User: Which surface does this nanobody cover on its target, a DUF35 domain-containing protein from Actinomycetes?

Target: MTTGVVPVAAYLALGDRPHLSGFRCANCDAVYLLRRSACSRCGGAEFGARVDLGDTGVVTAATVVHRAPPGVHTPFVSGVVALDGGGFVRTNLTGAVDDPVAAVGRRAVMRTRPIATDATGVQAIGYEFEVPEQS

Starting nanobody: QLQLVESGGGLVQAGGSMRLSCAASGSTFDDIMGWHRQAPGKQRELVAAIYRGDTDYDDSVKGRFTISRDNTKNTVYLQMNSLKVEDTAVYYCARTSEVSLTHFYWGQGTQVTVSS

Expert: It covers several strands and their neighboring loops. The framework lies against target Val6 and Asp118, CDR2 meets target Leu34 to Arg36, and CDR3 reaches target Val8, Phe76, Arg90 and Tyr127. All structures and binding changes here are computer predictions, with nothing measured at the bench.

User: What happens with Tyr51Asp and Thr102Asn in the binder?

Expert: Tyr51 grazes target Leu34, and Thr102 brushes target Val72, Arg113 and Ile115. This mutant is predicted to bind more tightly and becomes the current lead. Asp51 still grazes Leu34, while Asn102 comes near target Asn92, Tyr127 and Glu128. Such faint contacts do not explain the gain.

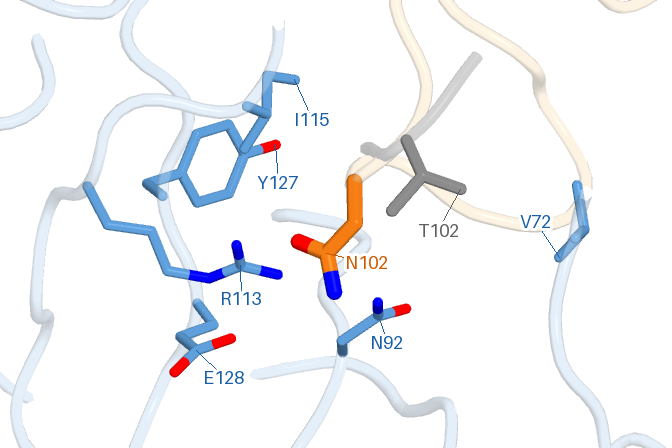
Thr102Asn, with the old side chain gray, the new one orange, and target residues including Asn92, Ile115 and Tyr127 blue. The close-ups each come from a single predicted structure, whose polar contacts are dashed; the discussion ignores those that don't recur across predictions.

User: How about Asp56Glu with Leu101Thr?

Expert: Asp56 forms a salt bridge with target Arg50, and Leu101 rests on target Arg90 and Tyr127. Predicted binding is about the same, so the lead stands. The longer Glu56 keeps the bridge, and Thr101 hydrogen-bonds to the Tyr127 backbone. Binder Thr55 loses its backbone bond to target Arg35, so gains and losses may cancel.

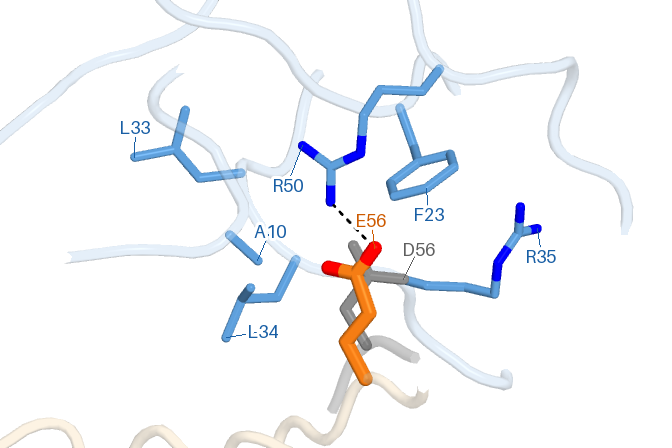
Asp56Glu beside target Phe23, Leu34 and Arg50.

User: And Leu101Phe with His103Ser?

Expert: Leu101 lies against target Arg90 and Tyr127, while His103 touches target Val72 and bonds to the Gly71 backbone. The prediction hardly moves, and neither substitution is kept. Phe101 finds no lasting partner and Ser103 only skims the target, suggesting that the old contacts contribute little.

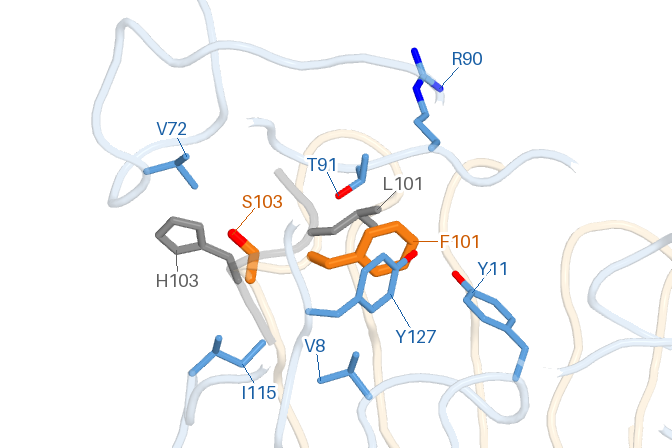
Leu101Phe and His103Ser with target Val72, Arg90 and Tyr127.

User: What do Asp51Phe and Phe104Tyr do?

Expert: Asp51 grazes target Leu34, and Phe104 sits among target Val8, Ile115, Ala116 and Ala124. The mutant is predicted to bind more weakly and is dropped. Phe51 gains no real contact, while Tyr104 trades target Ala116 for Val6. A hydroxyl may suit this nonpolar patch poorly, though either substitution could be responsible.

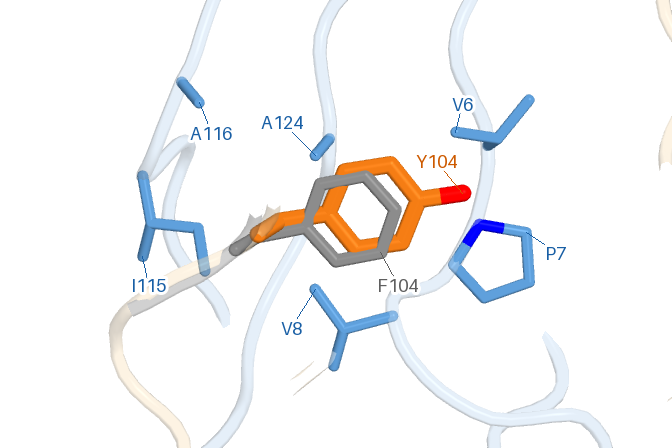
Phe104Tyr among target Val6, Val8, Ile115 and Ala124.

User: What if Leu101Phe comes with His103Tyr?

Expert: Leu101 touches target Arg90 and Tyr127, and His103 touches target Gly71 and Val72. This mutant is predicted to bind about as well as the current lead, which stays. Phe101 now meets target Val8, Ala9 and Tyr127, and Tyr103 meets target Pro69 and Val72. The larger side chains seem merely to trade one set of contacts for another.

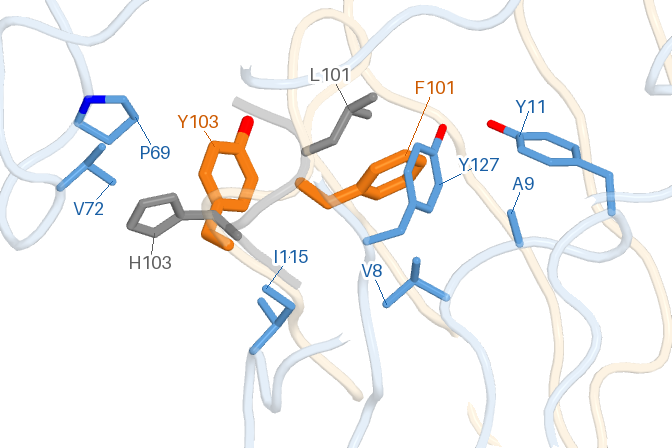
Leu101Phe and His103Tyr with target Val8, Pro69, Val72 and Tyr127.

User: How does Val99Leu with Tyr105Gln fare?

Expert: Val99 lightly touches target Val65, Arg67 and Phe76, and Tyr105 skims target Pro70 and Val72. Predicted binding is essentially unchanged, and the lead stays. Leu99 settles against Val65, while Gln105 has no consistent partner. Both positions appear peripheral in this pose.

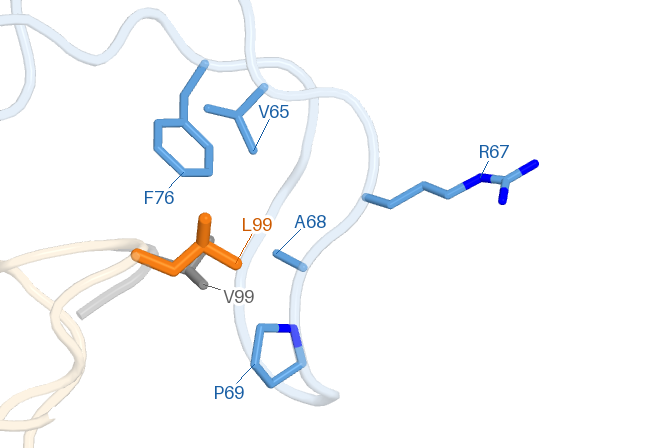
Val99Leu near target Val65, Arg67 and Phe76.

User: What about Thr96Phe and Ser97Leu?

Expert: Thr96 hydrogen-bonds to the backbone of target Val8, and Ser97 just reaches target Pro69. This mutant is predicted to bind far more tightly and becomes the current lead. Phe96 lies against target Val8 and Tyr127, and Leu97 against Pro69. Nearby, binder Ser100 gains a hydrogen bond to target Ser78, while binder Glu98 loses its salt bridge to target Arg90. Burying nonpolar surface probably outweighs the lost polar bonds, although the two substitutions' shares cannot be separated.

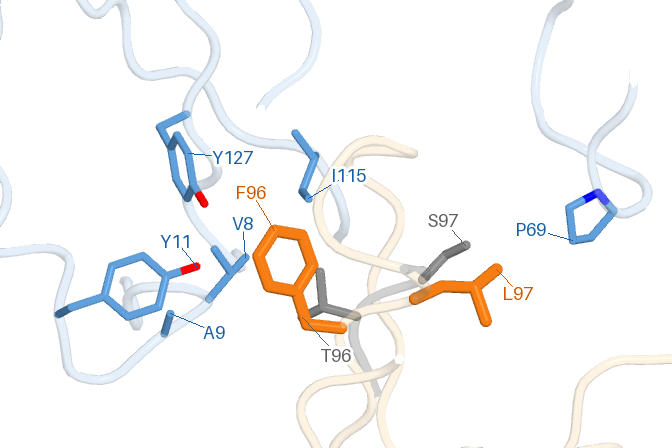
Thr96Phe and Ser97Leu with target Val8, Pro69 and Tyr127.

User: And Asp54Glu together with Phe96Ser?

Expert: Asp54 makes a salt bridge with target Arg36, and Phe96 covers target Val8 and Tyr127. Weaker binding is predicted, so the lead is retained. Glu54 preserves the bridge, but Ser96 scarcely reaches Val8. Losing the ring's packing is the likelier cause.

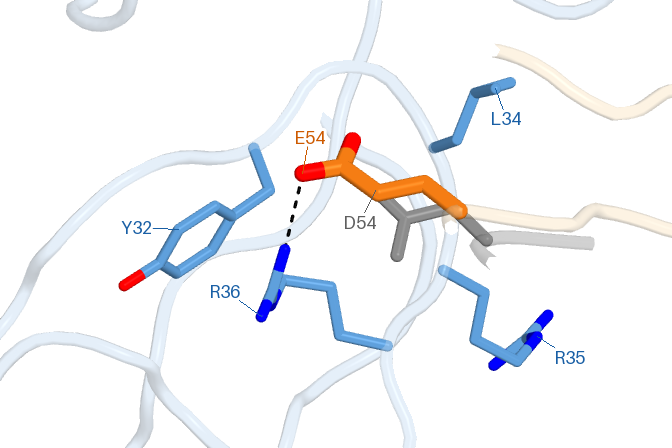
Asp54Glu beside target Leu34, Arg35 and Arg36.

User: What comes of Val99Leu with Asn102Gln?

Expert: In the current lead, Val99 rests on target Arg90, while Asn102 touches target Ile115 and bonds to the backbone of target Tyr127. The mutant is predicted to bind about equally and is not kept. Leu99 meets target Pro69 and bonds to Arg90 through its backbone, perhaps compensating for Gln102, which makes only glancing contacts.

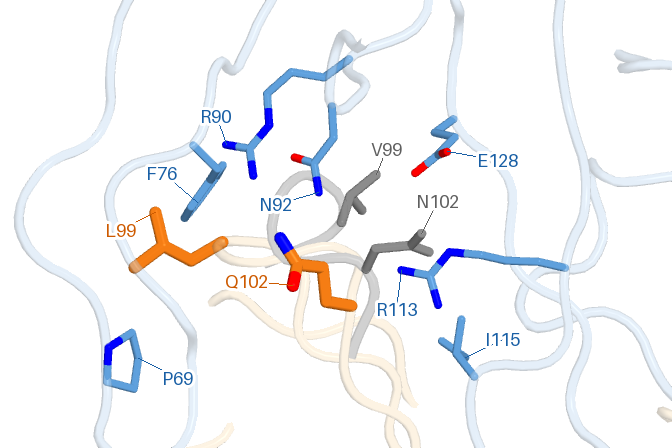
Val99Leu and Asn102Gln with target Pro69, Arg90 and Ile115.

User: How about Phe96His and Leu101Glu?

Expert: Phe96 contacts target Val8 and Tyr127, and Leu101 now lies on target Pro69 and Phe76. The mutant is predicted to bind more weakly and is set aside. His96 keeps only Val8, while Glu101 shifts to target Arg90 and Thr91. Both replacements are more polar, which probably costs hydrophobic contact.

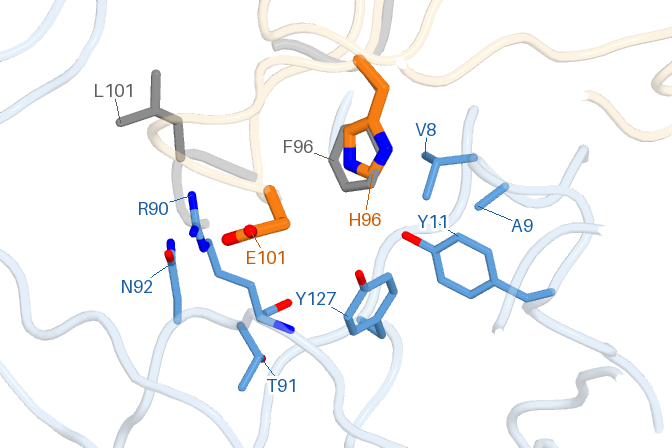
Phe96His and Leu101Glu with target Val8, Arg90, Thr91 and Tyr127.

User: What happens with Phe96Met and His103Trp?

Expert: Phe96 spans target Val8 and Tyr127, and His103 leans on target Val72. Predicted binding weakens, leaving the lead in place. Trp103 touches target Gly71 and Val72, but Met96 holds only Val8. All three replacements for Phe96 lose Tyr127, suggesting that the phenyl ring matters, though each comes with a second substitution.

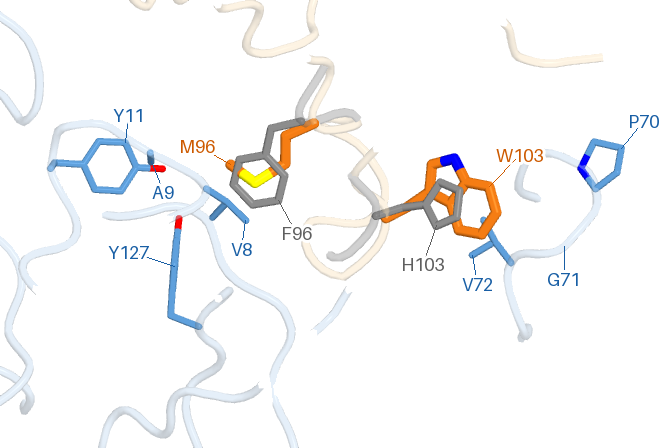
Phe96Met and His103Trp with target Val8, Gly71, Val72 and Tyr127.

User: And Leu97Asp with Asn102Gln?

Expert: Leu97 sits on target Pro69, and Asn102 engages target Ile115 and the Tyr127 backbone. Little change in binding is predicted, so the lead stands. Asp97 makes no lasting contact, while Gln102 bonds to the backbone of target His73. Either that bond compensates or Leu97 contributes only modestly.

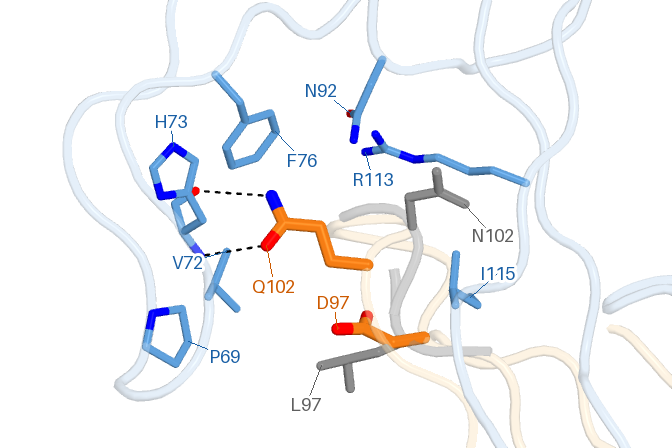
Leu97Asp and Asn102Gln with target Pro69, His73 and Ile115.

User: What do Leu97Thr and Ser100Phe do?

Expert: Leu97 touches target Pro69, while Ser100 hydrogen-bonds to target Ser78 and rests on target Thr91. This mutant is predicted to bind more weakly and is discarded. Thr97 loses steady contact, and Phe100 lies on target Ala68 and Pro69. The new packing may not repay what both positions give up.

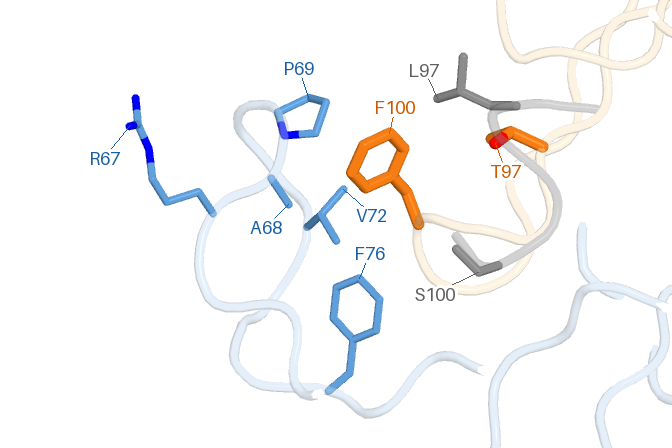
Leu97Thr and Ser100Phe near target Ala68, Pro69 and Phe76, with the old binder laid onto the new pose.

User: How does Ser100Tyr with His103Ala fare?

Expert: Ser100 contacts target Ser78 and Thr91, and His103 lies against target Val72. Predicted to bind more tightly, this mutant becomes the current lead. Tyr100 nestles among target Val65, Ala68, Pro69 and Phe76, while Ala103 only brushes the surface. Binder Glu98 also gains a hydrogen bond to target Tyr11. Tyrosine covers more of the nonpolar patch than Phe100 does, which may explain the gain, but the accompanying substitutions differ too.

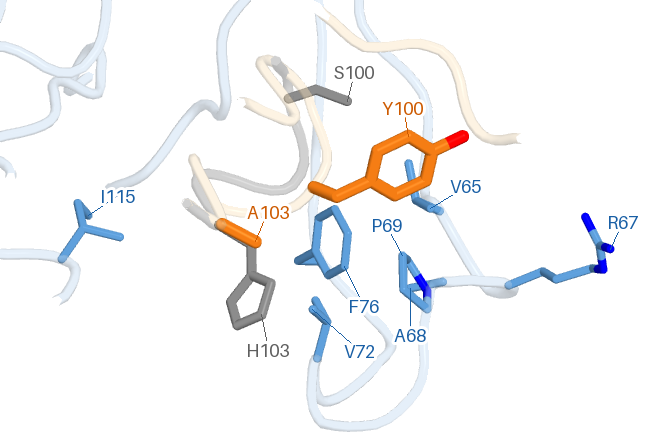
Ser100Tyr and His103Ala near target Val65, Pro69, Val72 and Phe76, with the old binder laid onto the new pose.

User: What about Thr55Tyr and Asn102Asp?

Expert: Thr55 shares a backbone hydrogen bond with target Arg35. Asn102 bonds to target Asn92 and Tyr127 and touches target Ile115. The prediction is for weaker binding, so neither is kept. Tyr55 retains its backbone bond and adds packing against target Arg35 and Arg36. Asp102 forms a salt bridge with target Arg113, which may be a poor exchange for asparagine's contacts.

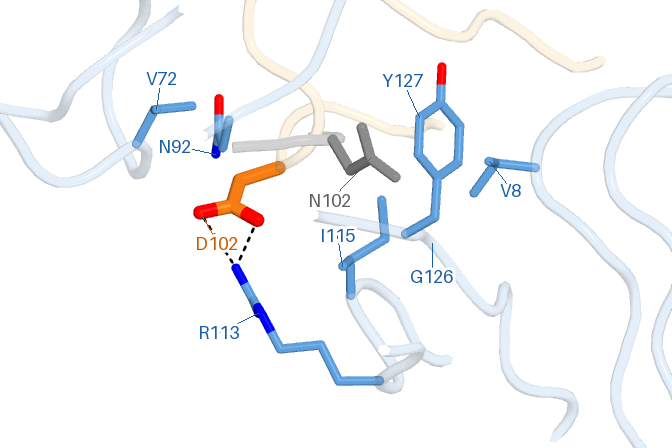
Asn102Asp among target Asn92, Arg113, Ile115 and Tyr127.

User: And Asp51Ser with Glu98Arg?

Expert: In the current lead, Asp51 and Glu98 both form salt bridges with target Arg90, and Glu98 bonds to target Tyr11. The mutant is predicted to bind more weakly, and the lead remains. Ser51 merely grazes target Leu34, and Arg98 grazes Tyr11. Removing both acids and adding a positive charge near Arg90 probably spoils the charge pairing.

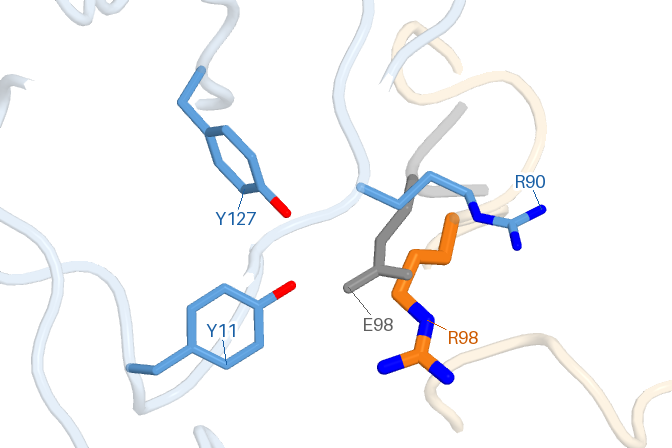
Glu98Arg beside target Tyr11, Arg90 and Tyr127.

User: What happens with Glu98Ala and Tyr100Ser?

Expert: Glu98 engages target Tyr11 and Arg90, and Tyr100 covers target Val65, Ala68, Pro69 and Phe76. Binding is predicted to weaken, so this mutant is dropped. Ala98 hardly reaches Arg90. Ser100 keeps only Phe76 from that patch, adding a backbone bond to target Asn92. Lost charge pairing and lost packing may both contribute.

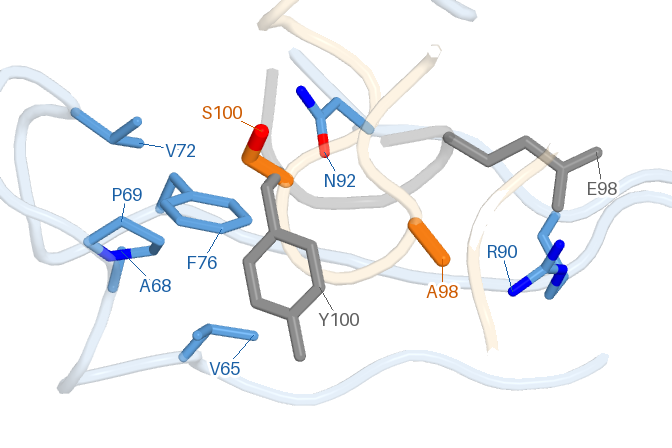
Glu98Ala and Tyr100Ser with target Val65, Pro69, Phe76 and Arg90.

User: Which design comes out best, and what does this target want from a binder?

Expert: The best carries Tyr51Asp, Thr96Phe, Ser97Leu, Ser100Tyr, Thr102Asn and His103Ala. It is predicted to bind far more tightly than the starting nanobody, with a confidently modelled interface.

Final nanobody: QLQLVESGGGLVQAGGSMRLSCAASGSTFDDIMGWHRQAPGKQRELVAAIDRGDTDYDDSVKGRFTISRDNTKNTVYLQMNSLKVEDTAVYYCARFLEVYLNAFYWGQGTQVTVSS

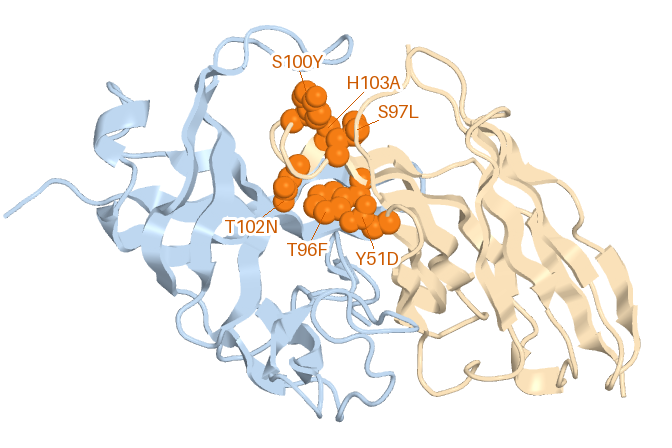
The whole final complex, with the target pale blue, the binder pale orange, and side chains that differ from the start as orange spheres.

The predictions favor aromatic CDR3 side chains on the target's nonpolar patches: Phe96 on target Val8 and Tyr127, Tyr100 between target Val65 and Phe76, and Phe104 on target Val8 and Ala124. They also favor a neutral amide at binder position 102 and, in the final pose, acids at 51 and 98 facing target Arg90. Around these, binder Asp54, Asp56 and Arg44 pair with target Arg36, Arg50 and Asp118 respectively, and binder Trp106 covers target Val6.

Binder positions 97, 99, 101 and 103 each tolerate some variation. The predictions argue against serine, histidine or methionine at 96, tyrosine at 104, aspartate at 102, and stripping away the acids near target Arg90. Since every mutant carries two substitutions, these preferences for individual positions remain inferences.